The starting design is a 65-residue minibinder, modelled against an AMP-binding protein from Paenibacillus, whose sequence here may be a single domain. All structures and outcomes that follow are computed, and none has been measured in an experiment.

Target sequence: MMLCETDLFYEGEKSQLLEVFNTTEASYSQETTIYQLFEEQVERTPDHIAVISGTEQVTYRELNARANRLARKLRKLGVTADNRVGLLAERSVEMIAGILGILKAGGAYVPIDPSYPQERITYMLDDSGSQWLVGNGHLLEKTAFAGQKLELREATV

Starting binder: MSAAVFALLLAALLAEAASGEDEPVDFKLRKDEDNGSPVLEFIDGPPEKTAREQIREAREEFRRR

The predicted pose of the binder on its target:
């Protein structure tokens, strides 16, 4: 036996990992292990770099803090496990904090590619039943959405 | 380890956001050279690998201790 019982690559965890990677869909309810595993890494290596985006880089501690602030704001707005939260953001540290914050709030993450035409973005938000939209201010400003909008920079600082 | 699974699951979530599962992605998932911790790095240049390829390579890298 070459590995201890907490090793991530033993058969049970390997099976879960393969299912996630072989689908285009992530489970948010039972398999909300992503933010829990992230928090474990924060505890182990808080000062190690987690994300690099251009000239910006953030540690696990900093990313966790940003995600937690967003999660708290989403919960205050009423986000629960049955809710979908759209994410409309350019690739950035803030986008990763947005994903983690939505998951930490218990919501379902709905990714929206900002390069899509506005009509398609609005359709995706309507079709998903999203009640909140989190994203960059300049993208939110031009997007028709009847639900509540929350700017990433304001929500994660 | 937990870090490897987190990195791989985060890559899977980012792949869901991609235009298609076989489209090249603008991120790289790797081990930090100094400390071995997972790092997600957004790529400034033309992307060459799909999310599926990134996950496959990262899984192999983290399996080698």
């Amino acid at each position: 036996m070459m590995l201890c019982e907490t090793d991530l690559f033993y058969e049970g965890e390997k099976s879960q990992l393969l299912e996630v990677f072989n689908t285009t869909e992530a489970s948010y309810s039972q398999e909300t292990t992503i933010y829990q595993l992230f928090e474990e890494q924060v505890e182990r290596t808080p000062d190690h770099i987690a994300v690099i985006s251009g000239t910006e880089q953030v540690t696990y501690r900093e990313l966790n803090a940003r995600a937690n602030r967003l999660a708290r704001k989403l919960r205050k707005l009423g986000v629960t496990a049955d809710n979908r939260v759209g994410l409309l953001a350019e690739r950035s540290v803030e986008m990763i904090a947005g994903i983690l914050g939505i998951l930490k709030a218990g919501g379902a993450y709905v990714p929206i590619d900002p390069s899509y035409p506005q009509e398609r973005i609005t359709y995706m938000l309507d079709d998903s039943g999203s009640q909140w939209l989190v994203g960059n201010g300049h993208l939110l400003e031009k997007t028709a959405f009847a639900g509540q909008k929350l700017e990433l920079r304001e929500a994660t600082v | 380890m937990s870090a490897a699974v987190f990195a791989l699951l985060l890559a899977a979530l980012l792949a869901e956001a991609a235009s298609g599962e076989d489209e090249p992605v603008d991120f790289k998932l790797r081990k930090d050279e100094d400390n071995g911790s997972p790092v997600l790095e957004f790529i400034d240049g033309p992307p060459e690998k799909t999310a599926r390829e990134q996950i496959r390579e990262a899984r192999e890298e983290f399996r080698r201790r």

The binder's first helix lies across a largely hydrophobic surface. Its F6 sits against target I34, L37, F38 and Y60, its L13 against I34 and Y109, and its L14 against I96. The binder's second strand pairs with a target strand, with L40 and F42 making backbone hydrogen bonds in the stretch from target A50 to I52. From the binder's loops, D26 forms a salt bridge with target R91 and N35 rests on target H48, while its second helix leans on target F21. Each variant is built on the running best, initially this design, and compared with it.

The first variant combines L8I and R59I, and predicted binding is essentially unchanged. In the first helix, I8 sits more firmly against target L17 than leucine does. In the second, I59 gives up arginine's contact with target F21 and only grazes Q16 and V20. The small gain and loss may offset each other, and the starting design remains the running best.

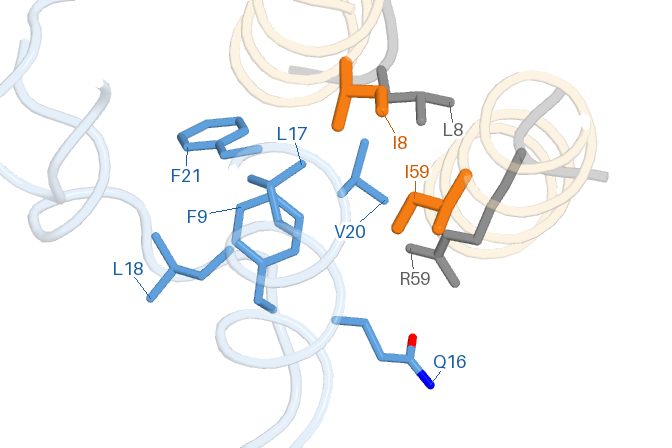
R59I and L8I are shown with target L17, V20 and F21, with old side chains in gray, new ones in orange and target residues in blue. Each close-up shows one of several predicted models, with close polar atoms joined by dashes; some don't hold up in repeat predictions, and the text doesn't count them.

Next come A3E, A17D and N35H, which together are predicted to be tolerated. Like the alanine it replaces, D17 lies against target P111, but its carboxylate also hydrogen-bonds to target Y109. Binder E3 has less contact with target Q41 than alanine has, and H35 stays on target H48. A new hydrogen bond thus brings no net gain here, and the edits are not kept.

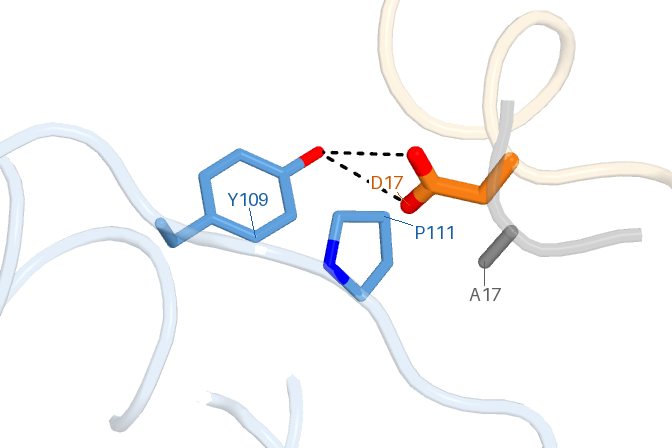
A17D is shown with target Y109 and P111.

L13S with D26L is predicted to destabilize the complex. Serine hydrogen-bonds to target Y109 but no longer reaches target I34 as leucine does. In the loop, L26 cannot form aspartate's salt bridge with target R91. Either loss could explain the result, and the pair is discarded.

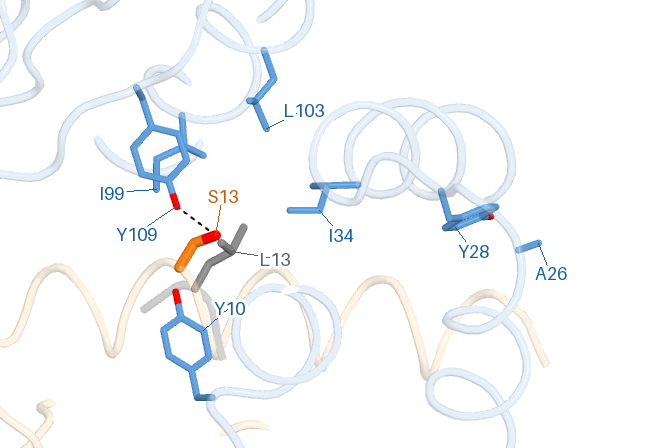
L13S is shown among target residues including I34 and Y109.

With E16T and F62M, the modelled interface deteriorates. Neither helical position has a lasting contact with the target before or after, so direct contacts offer no explanation. The binder does shift, perhaps through an effect on its own fold. The starting design stands.

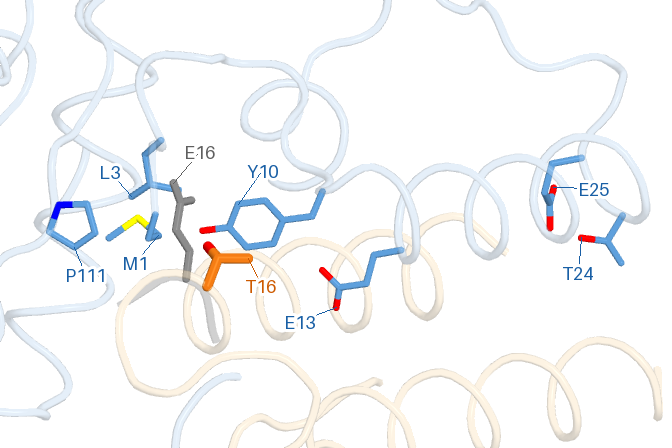
E16T is shown with target M1, Y10, E13 and P111.

A variant carrying A12E, A17D and N35H leaves predicted binding about where it was. In the first helix, E12 rests on target F21 just as alanine does. Binder D17 again hydrogen-bonds to target Y109, and H35 again meets target H48, without an overall benefit. The running best does not change.

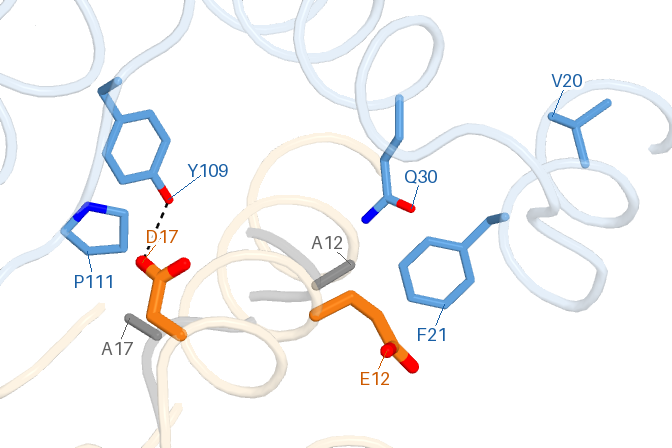
A17D and A12E are shown with target F21, Y109 and P111.

The combination of L13Q, A17D and A18Q, all in the first helix, is predicted to stabilize the complex. Glutamine at 13 retains leucine's contact with target I34 and adds a hydrogen bond to target Y109, which D17 also engages. Binder Q18 lies against target R91, which alanine hardly reaches, and the shifted pose brings binder L10 onto target I96. Glutamine plausibly suits this site because it offers both a carbon stem and a polar tip, although no edit is tested alone. This variant becomes the running best.

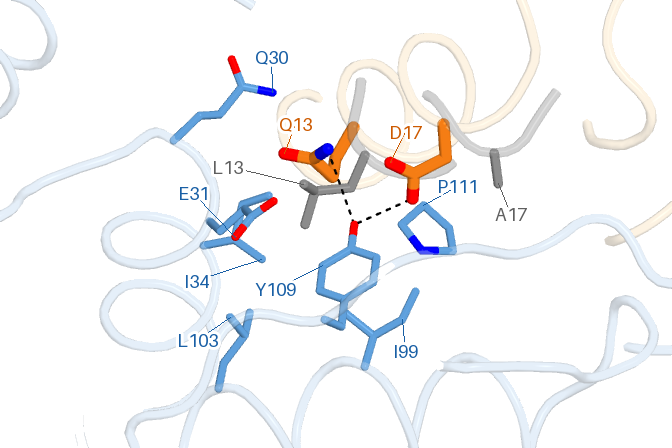
L13Q and A17D are shown with target I34, Y109 and P111.

When F6I, E16Y and D17H are introduced, predicted binding is weaker. Of the target residues around the phenylalanine, I6 keeps L37 and loses I34, F38 and Y60, suggesting that it is too small for the site. Binder Y16 finds no steady partner. The hydrogen bonds from binder positions 13 and 17 to target Y109 also disappear, and the variant is set aside.

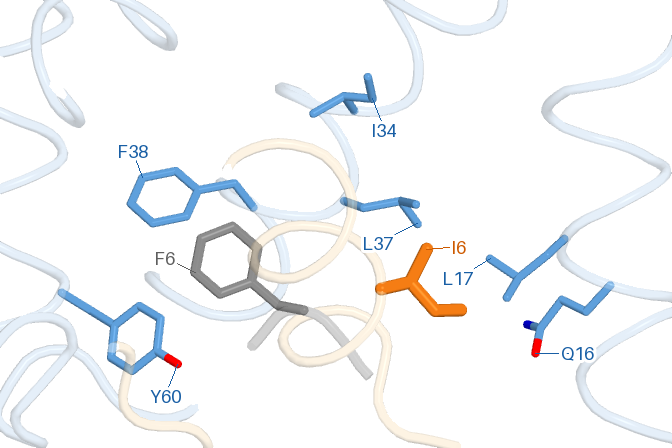
F6I is shown with target I34, L37, F38 and Y60.

Q13L, E16P and D17A are together predicted to diminish binding sharply. Binder L13 only brushes target Y109 and A17 has no steady contact, so both hydrogen bonds to the tyrosine are gone. Since those two edits restore starting residues, the proline is also a suspect: it lacks a backbone NH and may distort the first helix. None is retained.

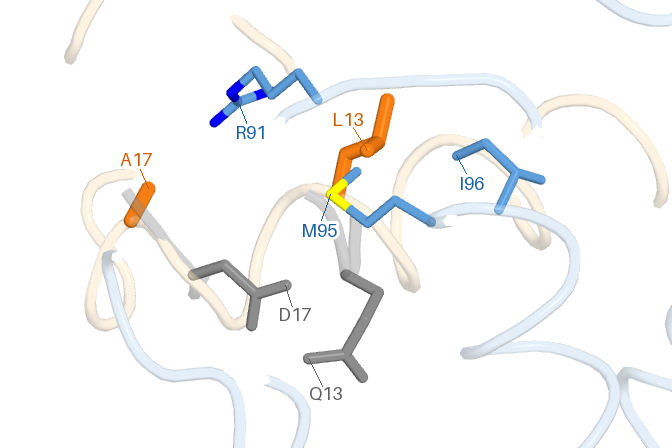
Q13L and D17A are shown, with the old binder laid onto the new pose, near target R91, M95 and I96.

The set D17S, D26T and L40Y is predicted to be severely damaging. Serine stays against target P111 but loses aspartate's bond to target Y109, and T26 reduces the salt bridge with target R91 to a hydrogen bond. Binder Y40 preserves the backbone pairing with target A50 and I52, though its bulk may contribute to a shift that takes binder L10 off target I96. The running best stays.

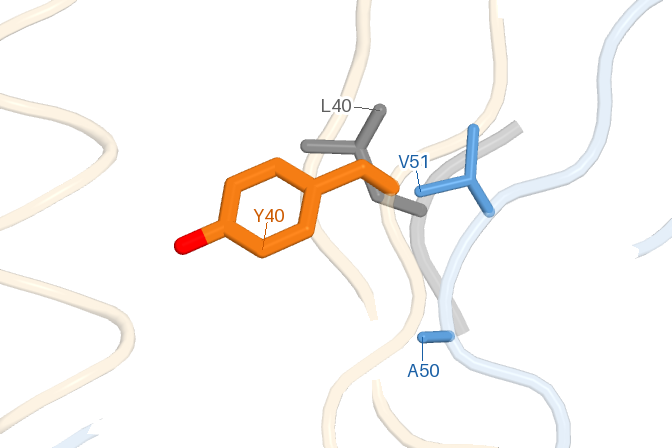
L40Y is shown with target A50 and V51.

For L9P, Q13R and R59D, the prediction is weaker binding. Leucine at 9 lies against target F9, Q30, T33 and I34, whereas proline scarcely meets the surface and may bend the helix. Binder D59 loses all of arginine's contacts, including a salt bridge with target E13 in this pose. Binder R13 keeps the bond to target Y109 and gains a salt bridge with target E31, but the set is rejected, so that gain evidently does not rescue it.

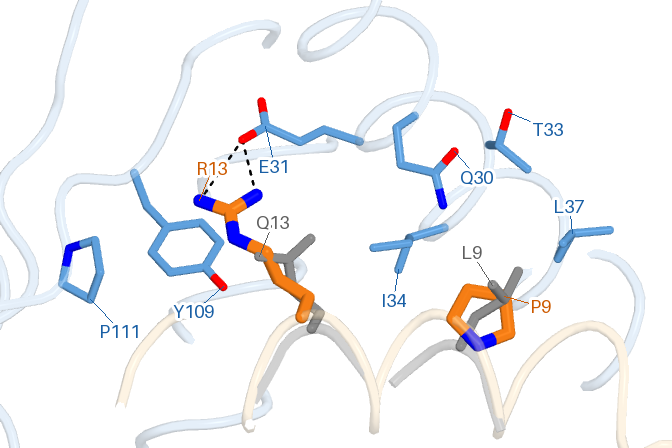
L9P and Q13R are shown with target E31, I34, L37 and Y109.

L9H, Q18M and F42M produce no appreciable change in predicted binding. Binder H9 trades leucine's partners for target L37, and M18 stays on target R91. On the strand, M42 covers less surface than phenylalanine but keeps target S53 and I96 and the backbone bond to I52. A flexible nonpolar side chain therefore seems acceptable there, though the edits are not carried forward.

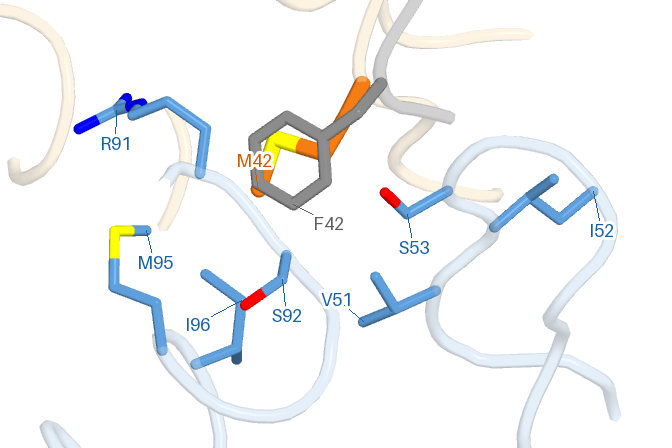
F42M is shown with target I52, S53, M95 and I96.

The modelled interface deteriorates with L14Y and R63Y. Tyrosine at 14 leaves leucine's partner, target I96, to lie against M95 and hydrogen-bond to R91, while binder L10 also loses I96. In the second helix, Y63 merely grazes target L17. The new polar contact may be a poor exchange for hydrophobic packing, and the pair is dropped.

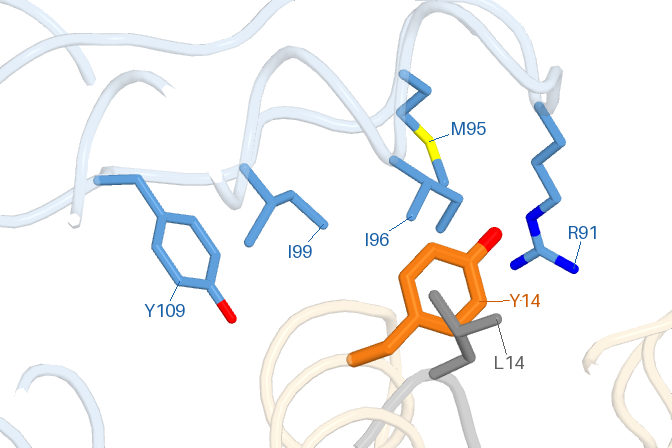
L14Y is shown with target R91, M95 and I96.

E16V, F42Y and R59M, taken together, are predicted to destabilize the complex. Binder Y42 keeps the strand pairing but loses target V51 and M95, and its hydroxyl gains no hydrogen bond to the target. Binder M59 meets target F9 but gives up the salt bridge with target E13, and V16 has no steady contact. The cause cannot be narrowed to one edit, and the running best holds.

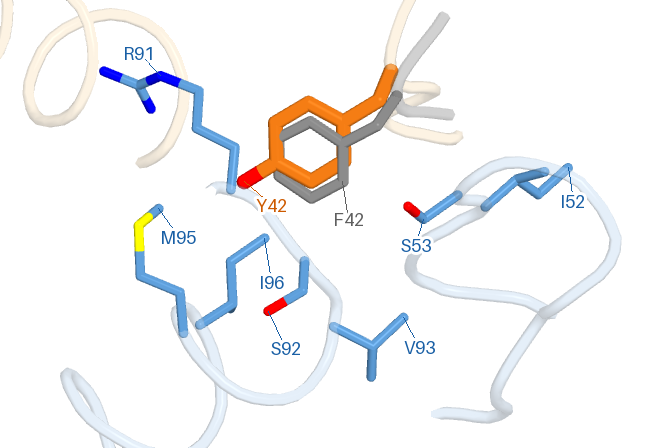
F42Y is shown with target S53, R91, M95 and I96.

With M1E, E16Y and F42T, predicted binding is much weaker. Threonine hydrogen-bonds to target S53 but abandons V51, M95 and I96. Unlike methionine, it is probably too short and polar to stand in for phenylalanine. Binder Y16 reaches target M95 and the terminal E1 only skims the surface, while binder Q13 loses its bond to target Y109. These edits are discarded.

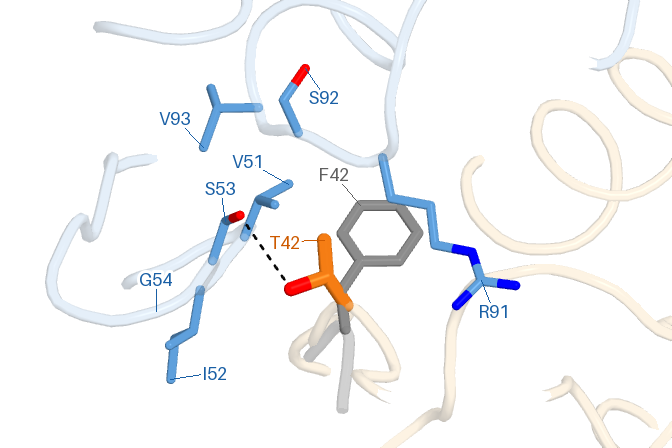
F42T is shown with target V51, S53, R91 and S92.

Combining A3E, V5R and D44E is predicted to be advantageous. Near the start of the first helix, R5 settles against target L37, which valine only grazes in the running best. Its long carbon stem may help, despite the like charge of nearby target R44. Binder E3 lightly touches target Q41 and R44, and loop residue E44 brushes target G54. These modest changes explain the gain only partly, and the variant becomes the running best.

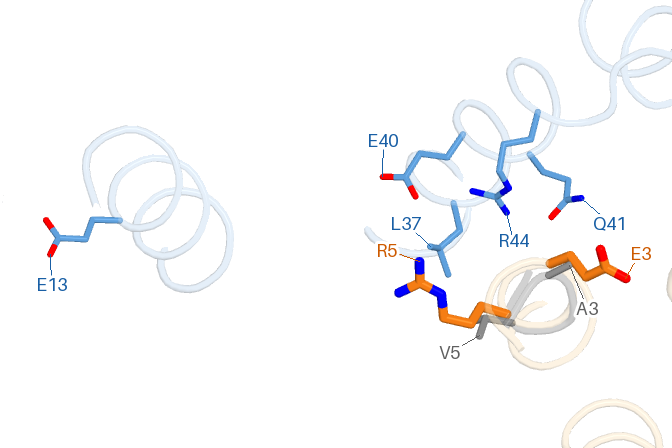
V5R and A3E are shown with target L37, Q41 and R44.

L14F paired with E41R is predicted to diminish binding greatly. Phenylalanine keeps target I96 and adds M95 and I99, while R41 lies on target I52 just as glutamate does. No lost contact accounts for the result, though crowding by the ring or the charge reversal on the strand might. Neither edit is kept.

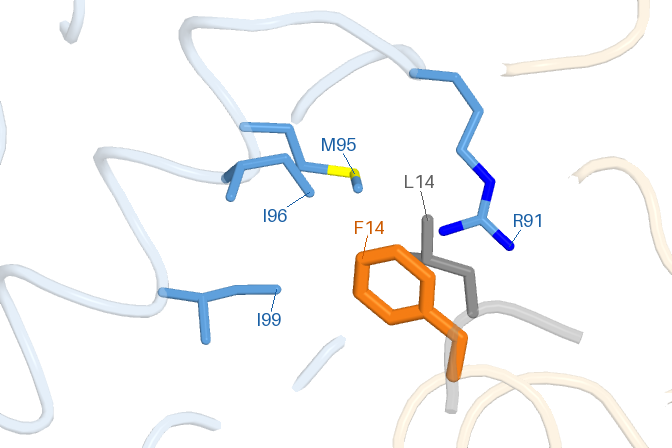
L14F is shown with target M95, I96 and I99.

N35H with R65Q is predicted to boost binding, and both edits are carried forward. Histidine rests on target H48, as asparagine does, and the binder's terminal position 65 has no steady contact either way. The contacts do not reveal why this helps, and since N35H also appears in variants with no net gain, it cannot simply take the credit.

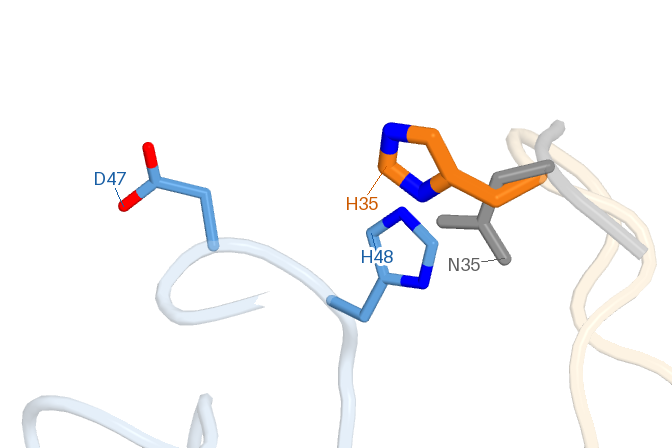
N35H is shown, with the old binder laid onto the new pose, beside target D47 and H48.

That variant is the best overall, with a confidently modelled interface and predicted binding far stronger than at the start. It carries A3E, V5R, L13Q, A17D, A18Q, N35H, D44E and R65Q.

Final binder: MSEARFALLLAAQLAEDQSGEDEPVDFKLRKDEDHGSPVLEFIEGPPEKTAREQIREAREEFRRQ

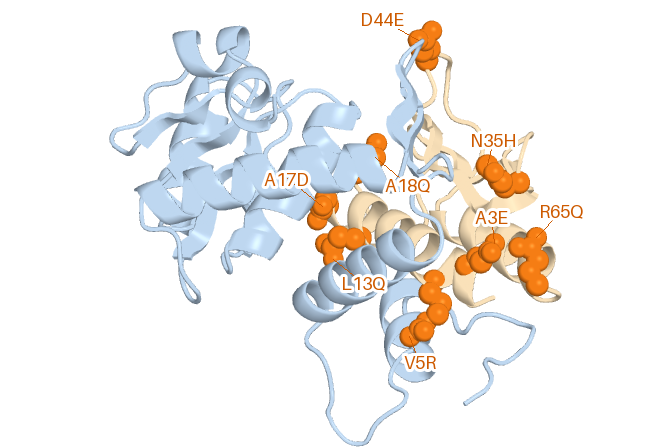
The whole final complex is shown, with the target pale blue, the binder pale orange and side chains that differ from the start as orange spheres.

For this target, the predictions favor a helix with a hydrophobic face and polar edges, beside a strand that pairs with target A50 to I52. On the helix, they favor phenylalanine at binder position 6 for the patch around target I34, F38 and Y60, and leucines at 10 and 14 for target I96. On the strand, the best design keeps L40, and position 42 appears to need a sizeable nonpolar side chain, phenylalanine or methionine. At the edges, the favored arrangement has binder Q13 and D17 hydrogen-bonding to target Y109, Q18 and D26 engaging target R91, R5 on target L37 and H35 on target H48.

Because the edits come in groups, the warnings are also inferences. The predictions disfavor proline within the first helix, aromatic rings at binder position 14, hydroxyl-bearing side chains at 42, and loss of the acid at 17 or 26. Every variant that replaces binder E16 also fares worse, despite that residue's minimal contact with the target. Extra hydrogen bonds look most useful when the hydrophobic packing around them is preserved.